The target is a serine protease from Streptomycetaceae.

Target sequence: MPWTHALTAAGLAVAAALGLPAQEAVPAASGSRLVLTLHSGESTSGRVQGSVVLECDPDGGSHPHPATACAALRAARGDLSAVRATRGVMCPMIYAPVTGEARGDWGGRTVRFTRTYGNRCSAAGESGGVFGF

Starting nanobody, numbered sequentially along the chain: EVQLVESGGGLVQAGGSLRLFCAASGFISGLDGFAWLRQAPGKRREWVALIYFLGVTSYADSVKDRFTISRDNAKNTVSLQMNSLKPEDTAIYFCARLRPGGSPLWGQGTQVTVSS

Co-folded model of the target and the binder:
Amino acid sequence: MPWTHALTAAGLAVAAALGLPAQEAVPAASGSRLVLTLHSGESTSGRVQGSVVLECDPDGGSHPHPATACAALRAARGDLSAVRATRGVMCPMIYAPVTGEARGDWGGRTVRFTRTYGNRCSAAGESGGVFGF
Amino acid sequence: EVQLVESGGGLVQAGGSLRLFCAASGFISGLDGFAWLRQAPGKRREWVALIYFLGVTSYADSVKDRFTISRDNAKNTVSLQMNSLKPEDTAIYFCARLRPGGSPLWGQGTQVTVSS
Repeated sequence: MPWTHALTAAGLAVAAALGLPAQEAVPAASGSRLVLTLHSGESTSGRVQGSVVLECDPDGGSHPHPATACAALRAARGDLSAVRATRGVMCPMIYAPVTGEARGDWGGRTVRFTRTYGNRCSAAGESGGVFGF
Repeated sequence: EVQLVESGGGLVQAGGSLRLFCAASGFISGLDGFAWLRQAPGKRREWVALIYFLGVTSYADSVKDRFTISRDNAKNTVSLQMNSLKPEDTAIYFCARLRPGGSPLWGQGTQVTVSS
């Protein structure tokens, strides 16, 4: 009968301790928050095609794929210019440029990033999903 | 061999709706992109809607808010819901599949005719 209590408590406590939004009021400056925007054209002066908030550690915000985007950023230590493209993504050969913009904070460090992509598919793929909205 | 088969085309009155389907034989991965394109008489082929990695979609300005592309990987299908159809939407609609390391796959196309 020793199987019951220690094993169940440990397993459940780990799943429940995911730092859900309820404790976001106790900042250790460990979380990250970026506003991500896609603009039509080759600069940030174009019409906004989409804008989301990405939160990391814990992953969330209004980004439709926060786990994917945050994983790409963590692998690049928050440097969007170093984010690896997702391998094997196939995009159409259409030049319909969009400019991705990221502004905010990564683990206490200010982020300002801008890059033009050949189309919205390339923005999603070349950014490892960070601009996959 | 992987093939794409479009269906759902036909004649519809302006203001009406139509749903096109593209059935793919073979495996579809989440990395594959799909597009609907159209070609009207005397015009060059133009892209209409795209769905790709992470389910990100893009639409031509002329169909934005009227057309919706979606995919069902379990059924190996991509669909195009077309609402508020206009005579200007009359065209042959093609489904295209994009894959890494390969040429795009094309369907035979399905005719959509919107009468006024």

All structures and outcomes here are computed, not measured, with each substitution's effect inferred from a predicted complex.

## Trial 1

Q: Is L54W a gain or a loss for binding?

A: A large predicted loss. The binder's L54, in CDR2, packs against target H65 and G129, and its backbone hydrogen-bonds to H65. With tryptophan, no reliable complex emerges, perhaps because the double ring is too bulky.

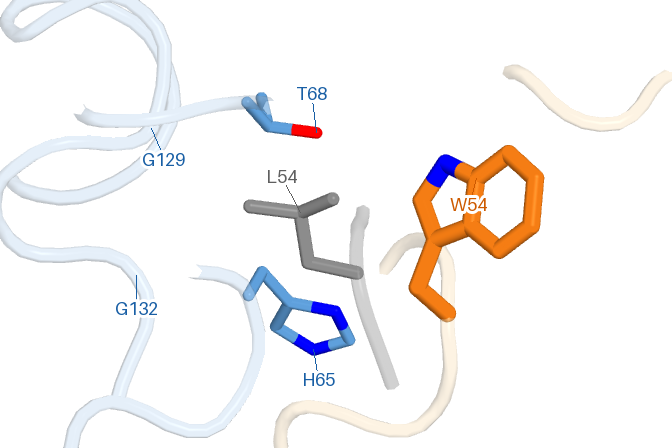
L54W near target H65 and G129, with the old side chain gray, the new one orange and target residues blue. Only one of the repeated predictions is pictured each time, with dashes for its possible hydrogen bonds; the text follows the consensus of the predictions, so the two can differ.

## Trial 2

Q: How do Y52E, F53S and V56I, all in CDR2, affect recognition?

A: Predicted recognition suffers badly. Y52 contacts target R120 and C121, F53 covers target T86, V89, A124 and G125, and V56 meets target R120, G132 and F133. The variant cannot be placed confidently. Losing two aromatic rings may explain this, but no substitution is isolated.

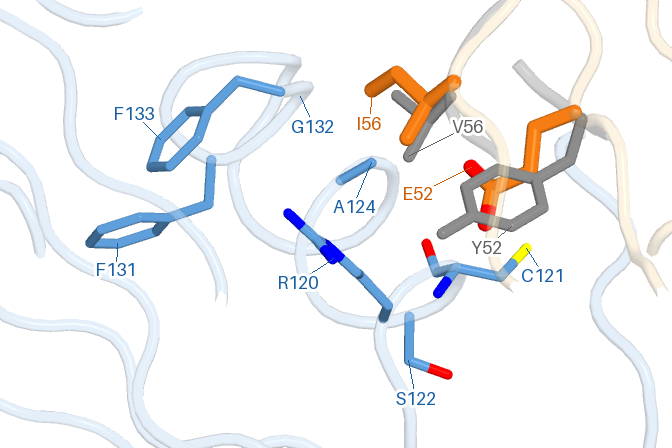
V56I and Y52E near target R120 and C121.

## Trial 3

Q: After Y52R, L54I and L98P, how well does the nanobody bind?

A: Far less well, the prediction suggests. The substitutions replace residues contacting target C121 and H65, along with CDR3's L98, which rests on target C91 and P92. The binding position becomes uncertain, and any of the three could be responsible.

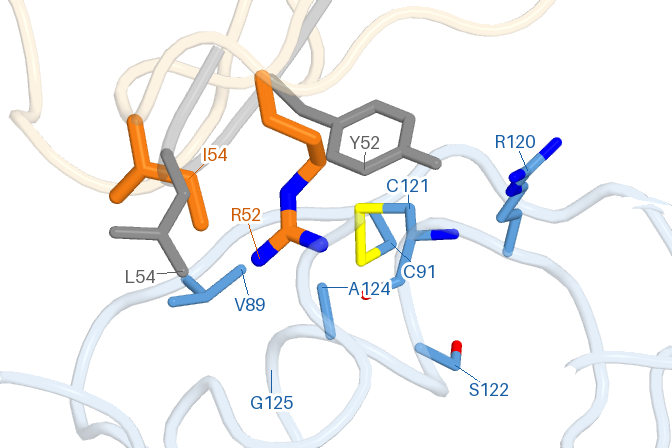
Y52R and L54I, with target C91, R120 and C121.

## Trial 4

Q: Does L54F help or hurt binding?

A: It is predicted to hurt greatly. Phenylalanine keeps leucine's hydrophobic character but yields no trustworthy complex. A flat, rigid ring may fit poorly beside target H65.

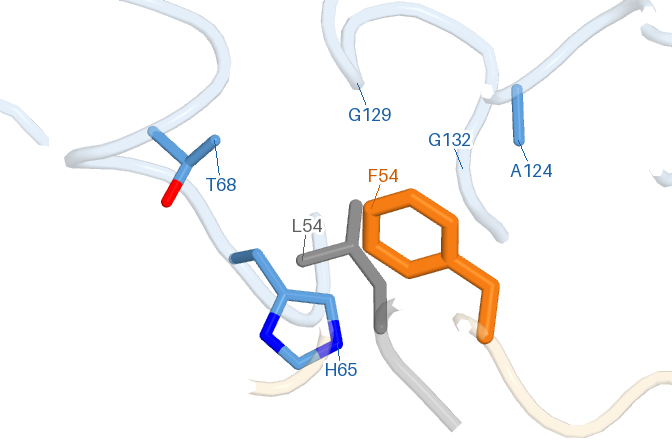
L54F beside target H65, A124 and G129.

## Trial 5

Q: What do G33Y, L54V and P100K do to recognition?

A: Modelled recognition falls sharply. G33 in CDR1 grazes target M90, while P100 in CDR3 packs against it. The variant has no dependable orientation, so crowding by Y33, a shortened residue 54 and the new lysine cannot be judged separately.

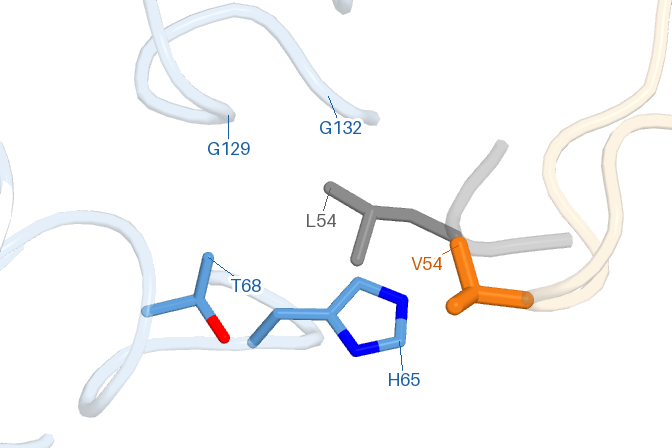
L54V near target H65 and G129.

## Trial 6

Q: How well does the S58Y variant bind?

A: Better, by prediction. S58 in CDR2 only brushes target R120, whereas tyrosine reaches target P92 and I94, nonpolar surfaces that suit a ring. Binder Y52 gains target M90, C91 and P92 while leaving R120. Binder V56 loses target G132, and L98 loses P92. The added packing seems to outweigh these losses, and this variant becomes the incumbent.

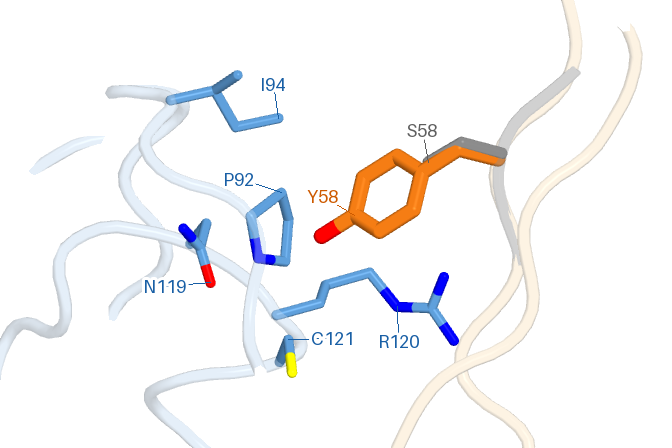
S58Y with target P92, I94 and R120.

## Trial 7

Q: Is F53W a gain or a loss?

A: A predicted gain. Tryptophan retains phenylalanine's contacts with target T86, V89, A124 and G125, and adds T68, G128 and G129. Glycines leave backbone exposed, which probably gives the broader ring a surface to lie on. W53 joins the incumbent.

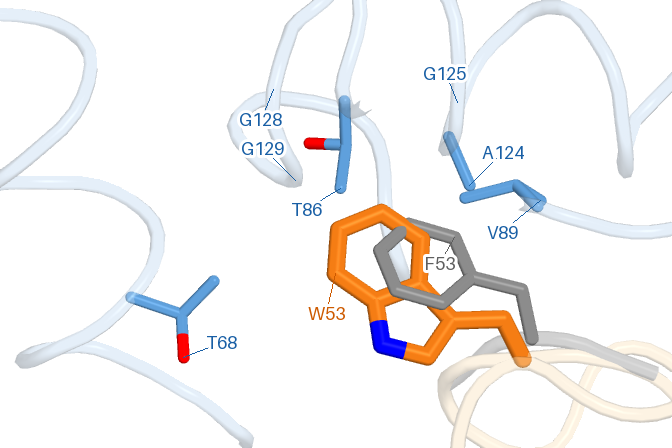
F53W among target T68, V89, G125, G128 and G129.

## Trial 8

Q: How does P100W affect recognition?

A: Predicted recognition is essentially unchanged. Tryptophan, like proline, packs only against target M90, so its extra bulk finds no new partner. The incumbent keeps P100.

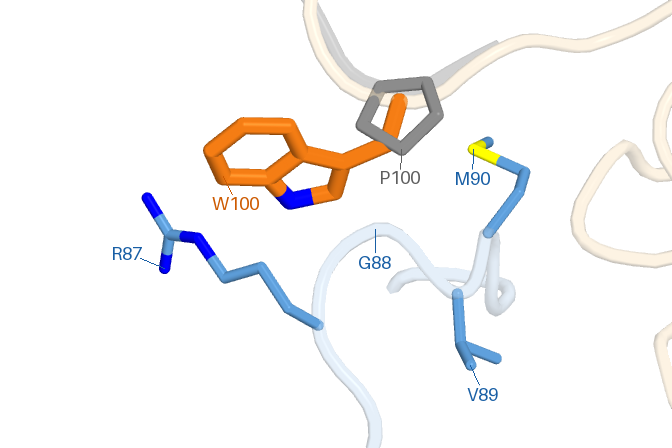
P100W near target M90.

## Trial 9

Q: After P100K alone, how well does the nanobody bind?

A: It is expected to bind better. Lysine keeps the contact with target M90 and adds G88 and V89. With no salt bridge evident, the benefit probably comes from its flexible hydrocarbon stem lying along this loop. K100 enters the incumbent, despite having been part of trial 5's losing combination.

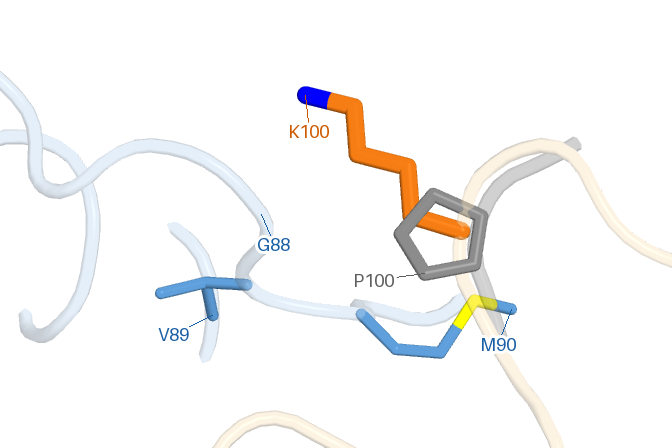
P100K alongside target G88, V89 and M90.

## Trial 10

Q: Does L31V count as a gain or a loss?

A: Neither, in the prediction. Both CDR1 residues pack against target G88 and V89 and form a backbone-to-backbone hydrogen bond with target M90, so the smaller hydrophobe seems sufficient. Binder K100 loses target V89 at no apparent cost. L31 stays.

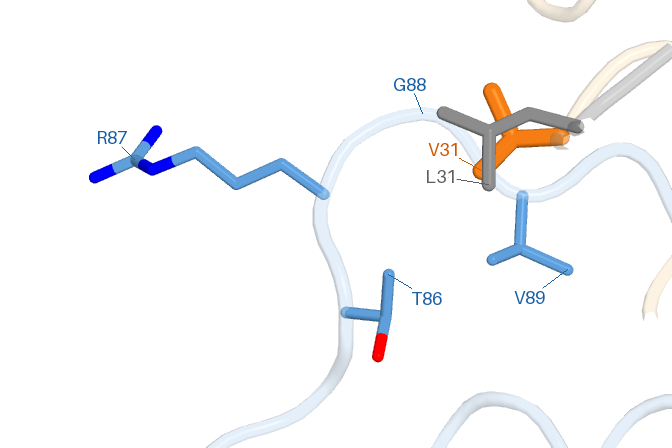
L31V beside target G88 and V89.

## Trial 11

Q: What is the effect of G30S, F34L and V56I on recognition?

A: Computed recognition improves. CDR1 positions 30 and 34 make no stable target contact before or after, and I56 touches target R120 and C121 just as valine does. The contacts leave the gain unexplained, and no single substitution can take credit. All three pass into the incumbent.

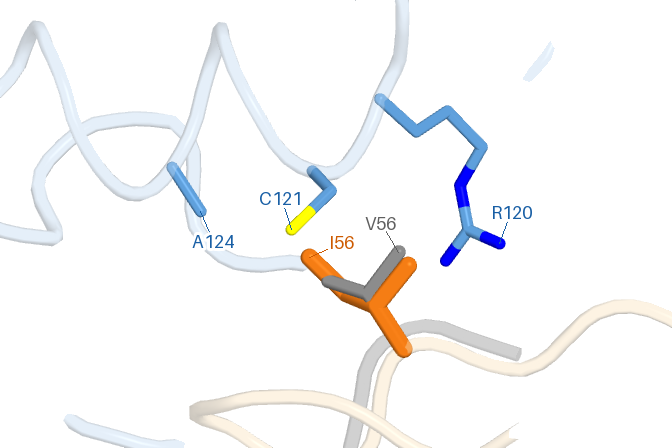
V56I near target R120 and C121.

## Trial 12

Q: With L54F in the current incumbent, how well does the nanobody bind?

A: Much less well, as modelled. Phenylalanine keeps leucine's packing on target H65, G129 and G132 and adds A124, but the backbone hydrogen bond to H65 disappears. Neighbouring binder W53 also loses target T68 and G128, suggesting that the ring displaces the loop.

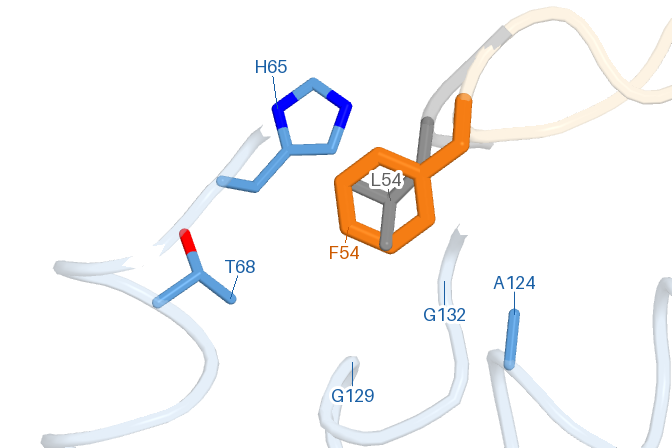
L54F among target H65, A124, G129 and G132.

## Trial 13

Q: Is L54H a gain or a loss for binding?

A: A heavy predicted loss. Histidine hydrogen-bonds to target H65, though no longer through the binder's backbone. It loses target G129, and binder W53 loses target G128. The replacement bond apparently cannot make up for leucine's fit.

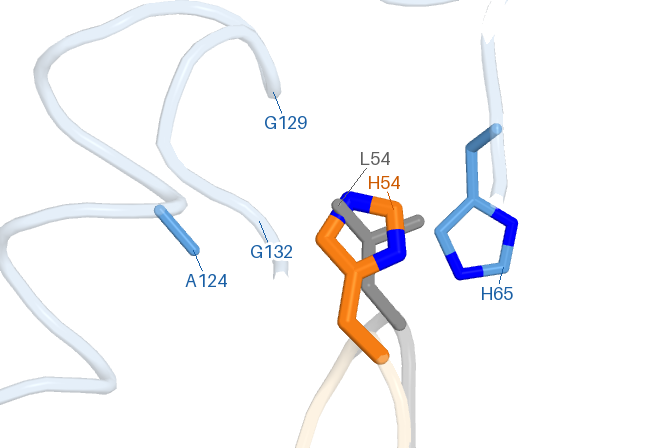
L54H with target H65, G129 and G132.

## Trial 14

Q: How does L54I affect recognition?

A: Predicted recognition drops steeply. Isoleucine trades target G129 for A124 and loses the backbone hydrogen bond to target H65, while binder K100 loses target V89. Isoleucine matches leucine in size but branches nearer the backbone, so shape appears decisive.

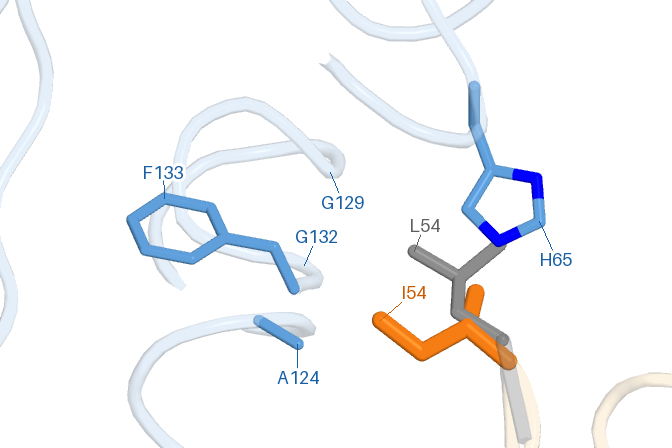
L54I near target H65, A124 and G132.

## Trial 15

Q: After L54S, how well does the nanobody bind?

A: Far less well, by prediction, with no reliable complex. Small, polar serine presumably cannot reproduce leucine's packing against target H65, G129 and G132. Reducing bulk here is no remedy, and L54 stays.

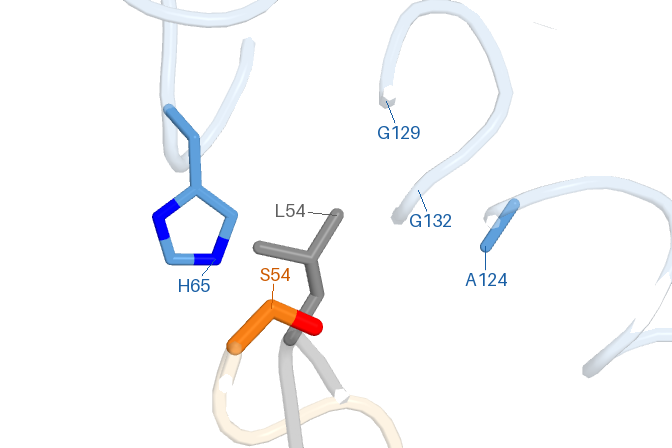
L54S near target H65, G129 and G132.

## Trial 16

Q: Is R99A a gain or a loss?

A: The prediction is a wash. Arginine and alanine both merely skim target M90, so this CDR3 side chain seems to contribute little. The incumbent retains R99.

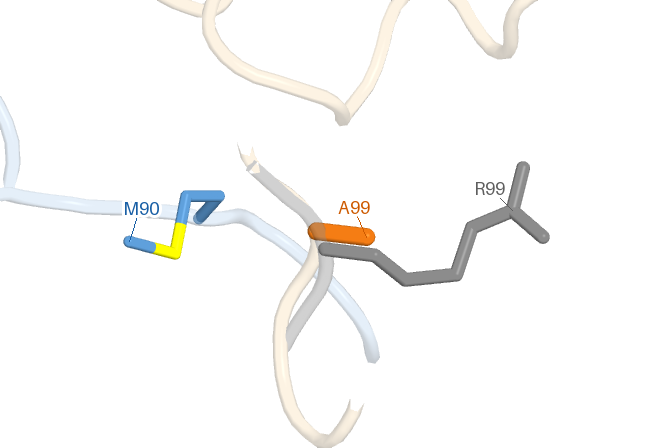
R99A near target M90.

## Trial 17

Q: How do L31F, I56D and L98V affect recognition?

A: Modelled recognition suffers greatly, and the complex becomes uncertain. The incumbent's L31 and L98 sit on the target's G88 to M90 stretch, with I56 against target R120 and C121. Aspartate might seem a partner for R120, but it sacrifices hydrophobic surface. That, or either leucine replacement, could explain the loss.

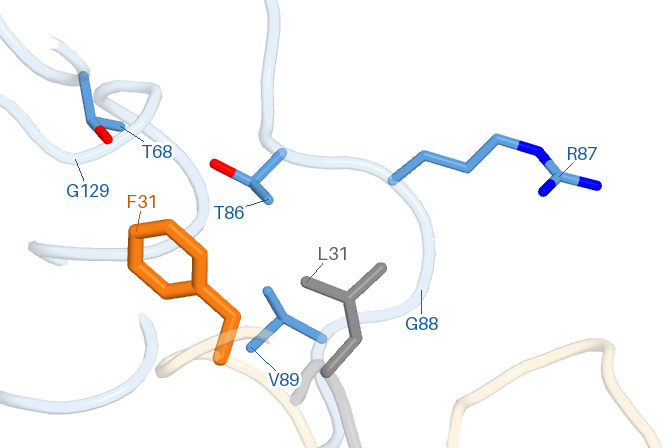
L31F near target G88 and V89.

## Trial 18

Q: After L31K, I56K and L98Y, how well does the nanobody bind?

A: Much less well, the prediction indicates, with no dependable placement. K31 brings charge to a nonpolar contact with target V89, K56 could repel target R120, and Y98 could crowd target M90. These explanations cannot be separated, and the incumbent stands.

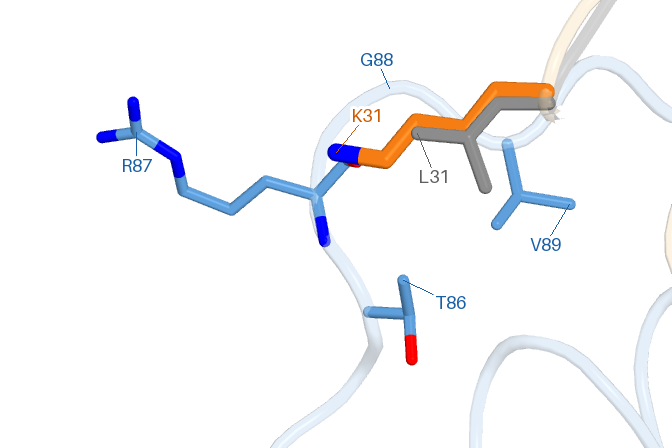
L31K near target G88 and V89.

## What this target wants

The best design comes from trial 11 and carries G30S, F34L, F53W, V56I, S58Y and P100K. It is predicted to bind far better than the starting nanobody, with a confidently modelled interface.

Final sequence: EVQLVESGGGLVQAGGSLRLFCAASGFISSLDGLAWLRQAPGKRREWVALIYWLGITYYADSVKDRFTISRDNAKNTVSLQMNSLKPEDTAIYFCARLRKGGSPLWGQGTQVTVSS

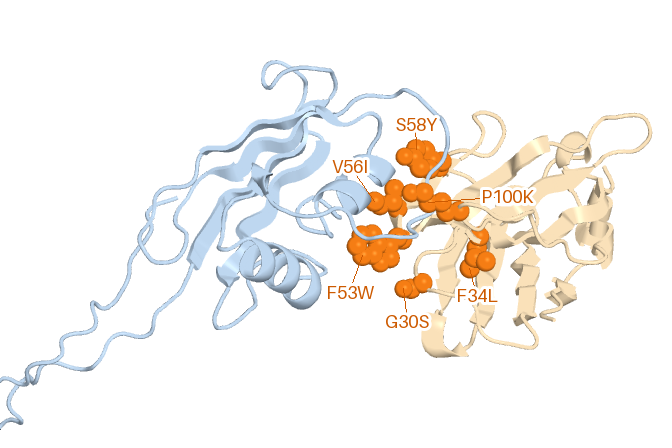
The final complex, with the target pale blue, the binder pale orange and substituted side chains as orange spheres.

The predictions favor a largely hydrophobic interface centred on CDR2. Binder position 54 wants leucine, packed against target H65, G129 and G132 with its backbone hydrogen bond intact. Position 53 favors tryptophan's broad ring, spanning target T68, V89 and the glycine-rich surface around G128. Tyrosines at 52 and 58 cover target P92 and engage C121, whose backbone accepts or donates a hydrogen bond with Y58 in the final model. Aliphatic I56 lies against target R120 and C121.

Along the target's G88 to M90 loop, the predictions favor leucine or valine at binder position 31, retain leucine at 98, and prefer lysine to proline or tryptophan at 100. Position 99 tolerates alanine.

Above all, they argue against replacing L54, even with isoleucine. Combinations that remove the rings at 52 or 53, put charge at 31 or 56, or replace L98 also fare badly in prediction, although the individual causes remain unresolved.